Q: The target is a TfoX N-terminal domain-containing protein from Roseobacteraceae.

Target sequence: MGPVLLWRGRTGKEMGMAFDEGEAEILRTDLSGLKGLTEKAMFGGLCFFQNGNMIGGVRRAAEGGALMRVGKDNMKAALASDGVTPMVMGGRTMGGYVAVTREALADDLTRTRLLDMALTFTASLPPK

Starting minibinder sequence: MRRLSREDVLDWIRRMIKILKETIDPAYALILGRRFLARIRARSEPNRAFERIARALKRAKASPKSIPKAIKKIERILKELE

Predicted complex (target, then binder):
């Protein structure tokens, strides 16, 4: 437990926040105005959906960074960026998903490129 | 690259303030804030307000006492722009 979890800003933050609200706001800004956009807290993080299909999200605060559903056809292009790796859950690679480090998420070029891939992929899916 | 409208600039400064307030790690908050300002500047005409915000972020230290002071300065600059 680092000193950050004991830090409380002027507005105060509850101990044990599931995800980093600053990281979430970065993605909200990028996704602002997207038709059919919804959010759902899941697995300690926050996920964003277009017409019920997952785009990506921010991971648990302890992990930091994001996950992006770029789709299988975009995996090679997505993985070419520094700080982007295949998403692994329970020892299994999740096809079409990448994990994005905090540093890569903070990098506007990398983040927007990955989001463009994810939005192109989700636009190809039928609404749920 | 499309330029932000005046209202978009104000909205994005408010989002930057939210990022500074709500990012858990103070050092990361400053990194995100500085990068967010760079996003605003890249899509906006030069404005002295952005230089003033940049100075506030540059002077800020990654601490619970220093970040609120930078936020207050940025909020004052935002009010002047509104």
């Amino acid at each position: 437990m680092g000193p950050v979890l004991l830090w409380r800003g002027r507005t105060g933050k509850e101990m044990g926040m599931a995800f980093d609200e600053g990281e979430a706001e970065i993605l909200r800004t990028d996704l602002s105005g997207l038709k059919g956009l919804t959010e759902k807290a899941m697995f300690g993080g926050l996920c964003f959906f277009q017409n019920g299909n997952m785009i990506g999200g921010v991971r648990r605060a302890a992990e930091g960074g994001a996950l992006m559903r770029v789709g299988k056809d975009n995996m090679k292009a997505a993985l070419a960026s520094d700080g982007v790796t295949p998403m692994v859950m329970g020892g299994r690679t999740m096809g079409g998903y990448v994990a994005v480090t905090r540093e890569a998420l903070a990098d506007d070029l990398t983040r927007t490129r990955l989001l463009d891939m994810a939005l192109t992929f989700t636009a190809s899916l039928p609404p749920k | 690259m499309r330029r932000l409208s005046r209202e978009d600039v104000l909205d994005w400064i408010r989002r930057m303030i939210k990022i500074l307030k709500e990012t858990i790690d103070p050092a990361y908050a400053l990194i995100l804030g500085r990068r967010f300002l760079a996003r605003i500047r890249a899509r906006s005409e030069p404005n002295r307000a952005f230089e003033r915000i940049a100075r506030a972020l540059k002077r800020a230290k990654a601490s619970p006492k220093s970040i609120p002071k930078a936020i207050k300065k940025i909020e004052r600059i935002l009010k002047e722009l509104e």

A: All the structures here, and every verdict on whether a change helps, hurts or leaves binding alone, come from computation rather than measurement.

Q: What happens with T23Y? The binder's T23 sits in a loop and makes a backbone hydrogen bond to the target's K13.

A: Predicted binding is far weaker, so the starting design stays. The mutant has no reliable placement on the target, which leaves the contacts of Y23 unknown. A backbone bond needs no particular side chain, but it does depend on the loop's shape, which a bulky ring may disturb.

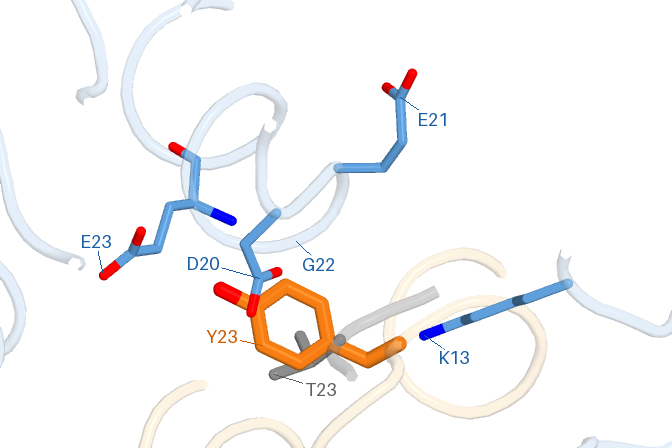
T23Y is laid onto the starting design's pose, with the old side chain in gray, the new one in orange and target residues, including K13, D20 and E21, in blue. Each close-up shows one of several predicted models, with close polar atoms joined by dashes; the discussion ignores those that don't recur across predictions.

Q: In helix 2, the binder's R39 forms a salt bridge with the target's D30, rests against D108 and lies near the positive R111. How does R39N fare?

A: It is predicted to impair binding severely and is dropped. No dependable bound arrangement emerges. Asparagine is short and neutral, so losing the bridge to D30 probably costs more than is gained by easing any repulsion from R111.

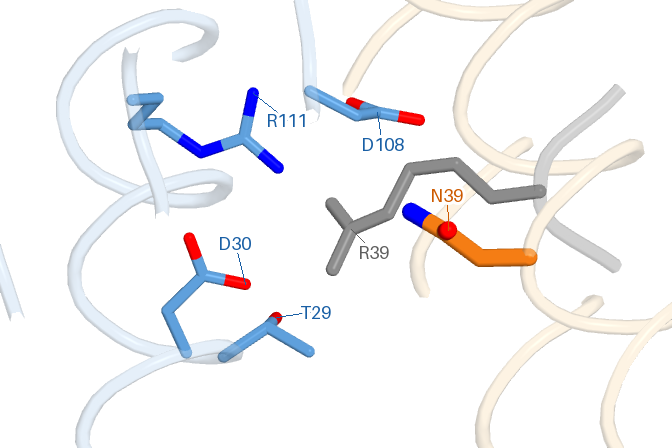
R39N is shown with the target's D30, D108 and R111.

Q: And R15Y, in helix 1? That binder arginine pairs with the target's E25 and leans on T29.

A: This mutant falls far below the starting design in predicted binding and is set aside. Its position on the target is uncertain. Tyrosine offers surface for packing but no positive charge, which suggests that the pairing with E25 matters.

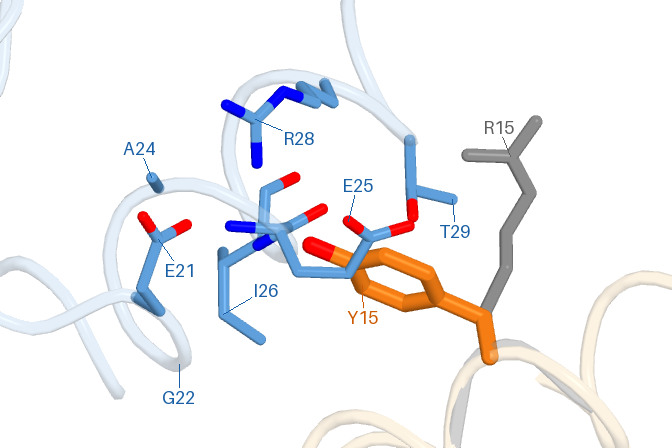
R15Y is overlaid on the starting design's pose, near the target's E25, R28 and T29.

Q: The binder's L32, in helix 2, touches the target's A106. What does L32F do?

A: Predicted binding is about the same, and leucine stays. F32 reaches the target's E23 and I26 as well as A106. Meanwhile the binder's Y28 loses its contacts with E23 and its hydrogen bond to the R102 backbone, and instead packs and hydrogen-bonds with the target's E103. The gains and losses may roughly cancel.

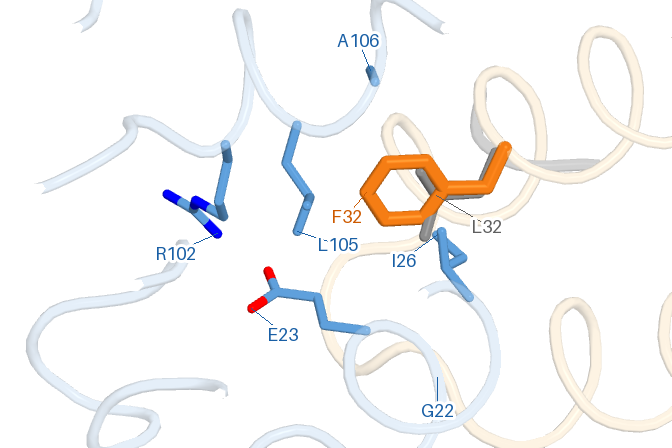
L32F appears among the target's E23, I26, R102 and A106.

Q: What about E22H? In helix 1, the binder's E22 lies against the target's E21, which has the same charge.

A: The change is predicted to improve binding greatly, and this mutant becomes the best design so far. H22 still rests on E21, probably without the repulsion between two acids. The binder's K18 also loses both its salt bridge with the target's E25 and its closeness to the positive R28, so the effect may extend beyond one position.

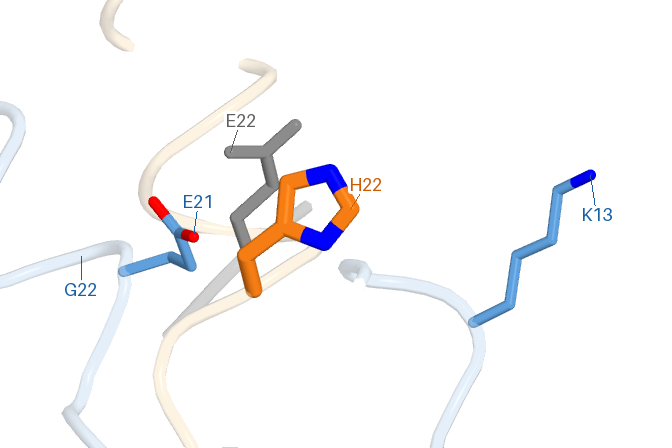
E22H is shown beside the target's K13, E21 and G22.

Q: With H22 in place, the binder's L32 touches the target's I26 and A106. How does L32G compare?

A: Predicted binding is much weaker than for the best design so far, which keeps L32. The mutant cannot be placed with confidence. Glycine removes the nonpolar side chain and tends to loosen helices, either of which could explain why it fares badly where phenylalanine is tolerated.

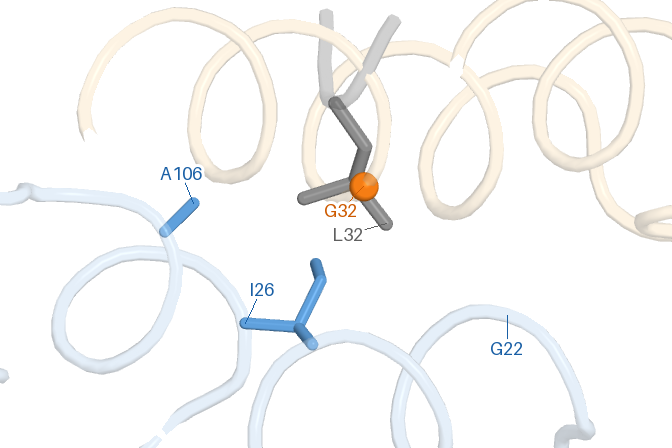
L32G is drawn with the target's G22, I26 and A106.

Q: One helical turn along, the binder's F36 sits against the target's I26 and T29. What comes of F36Y?

A: A large loss of binding is predicted, and the change is not kept. There is no trustworthy bound structure to inspect. Tyrosine adds only a hydroxyl, so the site may lack either room for that group or a partner to bond with it.

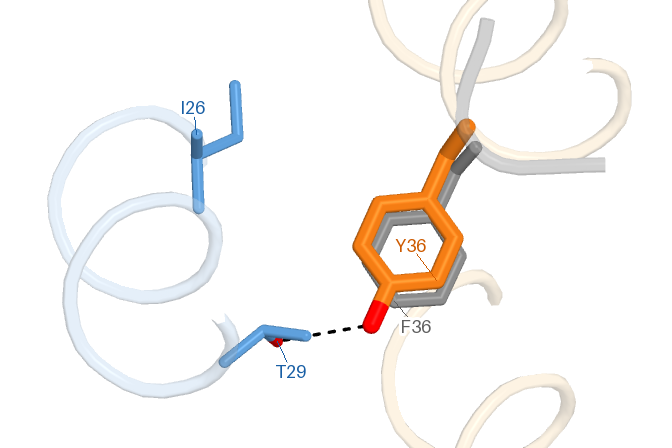
F36Y appears next to the target's I26 and T29.

Q: And F36S, which puts a small polar residue in place of that same ring on I26 and T29?

A: It too is predicted to impair binding heavily, so F36 remains. The binder again has no clear placement. Serine probably leaves I26 poorly covered, and the two mutants together suggest a need for a large, wholly nonpolar side chain.

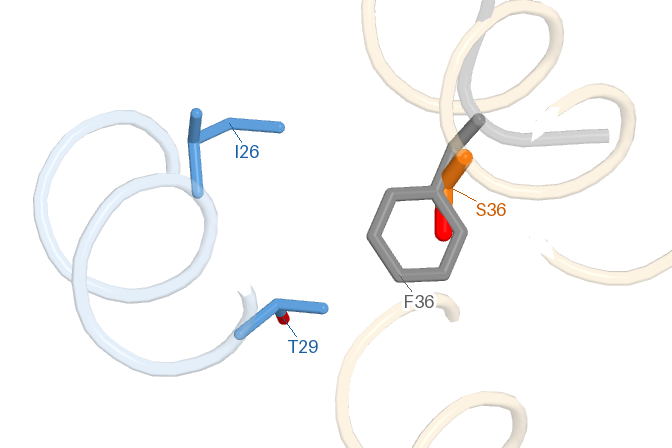
F36S is shown with the target's I26 and T29.

Q: Back in helix 1, the binder's H22 rests on the target's E21. What does H22N give?

A: Predicted binding is weaker, and histidine is retained. N22 also touches E21, so the contacts alone do not explain the difference. Since neither residue is negative, histidine may offer something beyond avoiding repulsion, perhaps a broader packing surface.

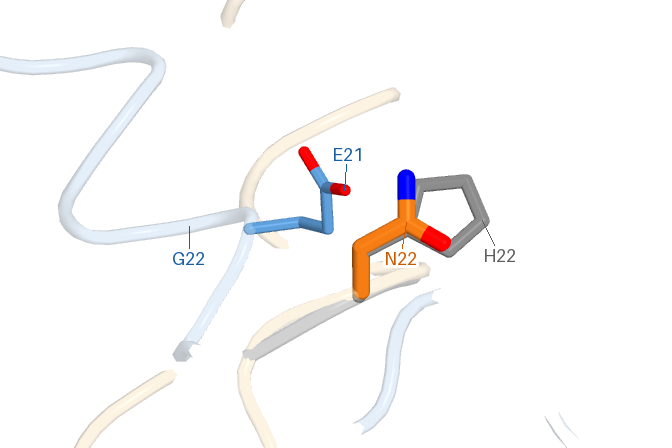
H22N is drawn beside the target's E21 and G22.

Q: The binder's R35, in helix 2, touches the target's A106, hydrogen-bonds to its backbone and forms a salt bridge with D107. How does R35K do?

A: Although the charge is preserved, predicted binding drops sharply, and arginine stays. K35 still touches A106 but makes neither polar contact, and the binder's F36 loses its contact with the target's I26. Arginine's broad guanidinium group can probably engage the backbone and the acid together in a way that lysine's single amine cannot.

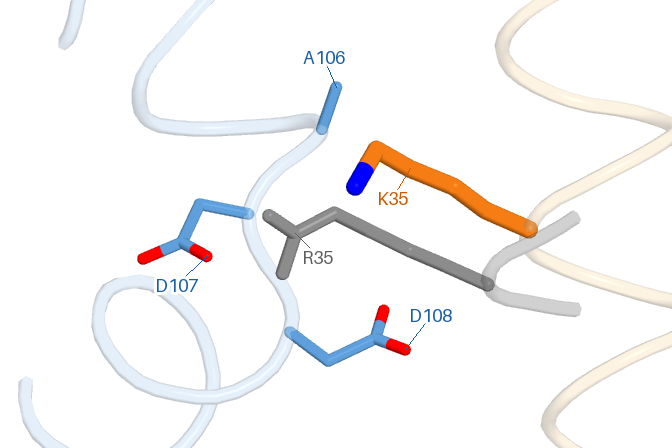
R35K appears with the target's A106, D107 and D108.

Q: What about R15E? In the best design so far, the binder's R15 lies against the target's E25 and T29 and keeps its salt bridge to E25.

A: This change is predicted to impair binding greatly and is discarded. No reliable complex is modelled. Glutamate would face another acid, likely turning attraction into repulsion. Since neutral tyrosine also fares badly, losing the arginine may be damaging enough by itself.

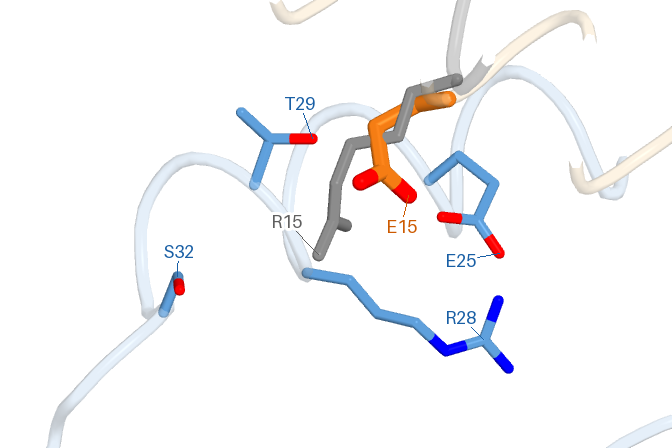
R15E is shown near the target's E25, R28 and T29.

Q: The binder's P68, in helix 4, has no lasting contact with the target. What happens with P68D?

A: Predicted binding is stronger, so D68 joins H22 in the best design so far. D68 has no lasting contact either, and the interface does not explain the gain. Proline lacks the backbone NH used in helical hydrogen bonds, so replacing it might steady the binder's own fold.

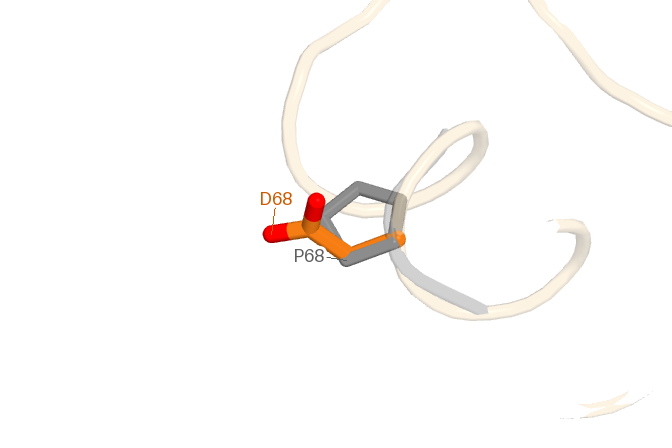
P68D is shown with no target residue close enough to be drawn.

Q: In helix 2, the binder's Y28 packs against the target's E23 and R102, with hydrogen bonds to E23 and the R102 backbone. What is the effect of Y28L?

A: Binding is predicted to be far weaker, and Y28 is kept. Where the mutant would sit is unclear. Leucine is hydrophobic but shorter, and its side chain cannot form hydrogen bonds, so it probably cannot link these two parts of the target.

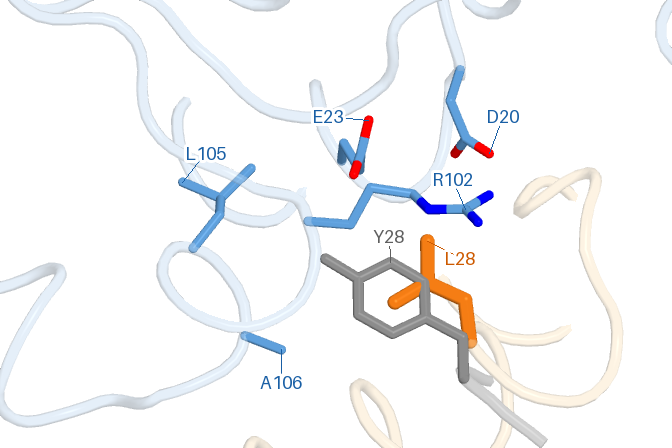
Y28L is drawn among the target's E23, R102, L105 and A106.

Q: How about W12Y, in helix 1, where the binder's tryptophan leans on the target's T29?

A: The prediction is a steep fall in binding, so tryptophan remains. Y12 still touches T29, and the contacts give no clear cause. The larger double ring may cover that surface more fully or better support the binder's nearby side chains.

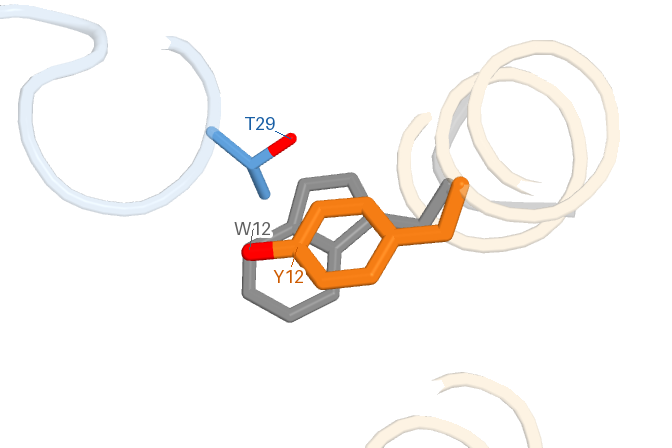
W12Y appears beside the target's T29.

Q: What does Y28E do? It replaces the binder tyrosine that packs and hydrogen-bonds with the target's E23 and R102.

A: It is predicted to impair binding severely and is not carried forward. No convincing placement results. Glutamate could in principle pair with R102, but it would also approach the acidic E23. As leucine does badly too, the loss of the ring and its hydroxyl is the likely common cause.

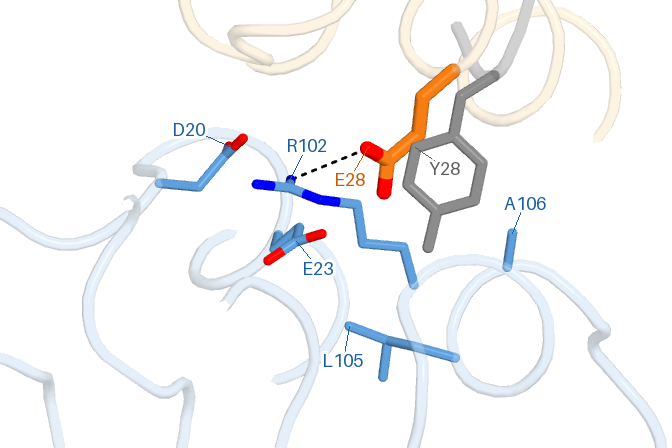
Y28E is shown with the target's D20, E23 and R102.

Q: In the best design so far, the binder's loop residue T23 only grazes the target's D20 and G22. How does T23N turn out?

A: Predicted binding is much weaker, and threonine stays. The mutant's contacts cannot be assigned reliably, and those of T23 seem too light to explain the loss. With tyrosine also faring poorly, threonine's small, branched side chain may be shaping the loop, where the binder's I24 makes a backbone hydrogen bond to D20.

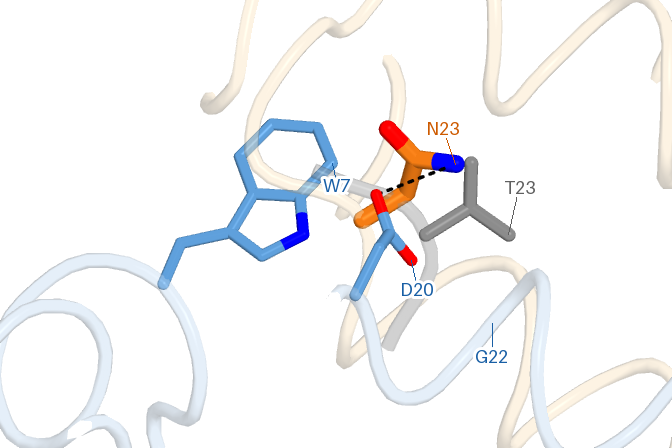
T23N is drawn near the target's W7, D20 and G22.

Q: Which design is best overall?

A: The one carrying E22H and P68D. Its predicted binding is far stronger than that of the starting design, and its interface is modelled with confidence.

Its sequence is: MRRLSREDVLDWIRRMIKILKHTIDPAYALILGRRFLARIRARSEPNRAFERIARALKRAKASPKSIDKAIKKIERILKELE

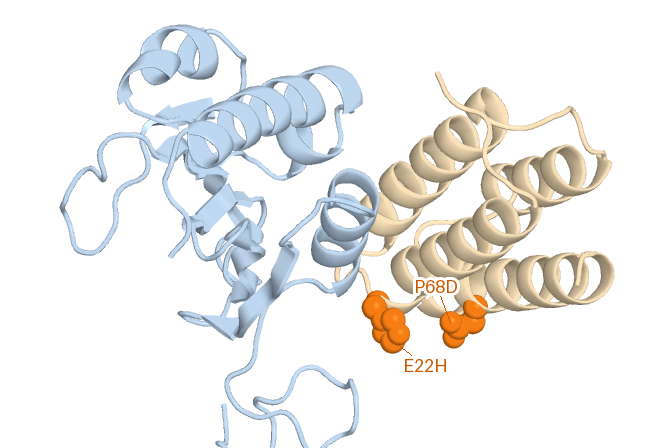
The whole final complex has the target in pale blue and the binder in pale orange, with the side chains from E22H and P68D as orange spheres.

Q: What does this target want from a binder?

A: The predictions favor nonpolar packing surrounded by polar contacts suited to a largely acidic surface. The binder's W12, I19 and F36 cover the target's I26 and T29, while L32 meets A106. Tryptophan is preferred at 12 and phenylalanine at 36, and position 32 accepts leucine or phenylalanine.

Around that patch, they favor binder arginines at 15, 35 and 39, paired with the target's E25, D107 and D30 respectively, and tyrosine at 28 to link E23 with R102. Histidine is the best of the residues tried at 22, opposite the target's E21. The binder's loop does best with T23 beside I24, which holds the target's D20, and away from the interface aspartate is preferred to proline at 68.

They disfavor acids facing the target's acids, glycine or serine in place of the packing residues, and the loss of an interface arginine. Even conservative changes call for caution, since R35K, F36Y and W12Y each carry a large predicted cost in binding.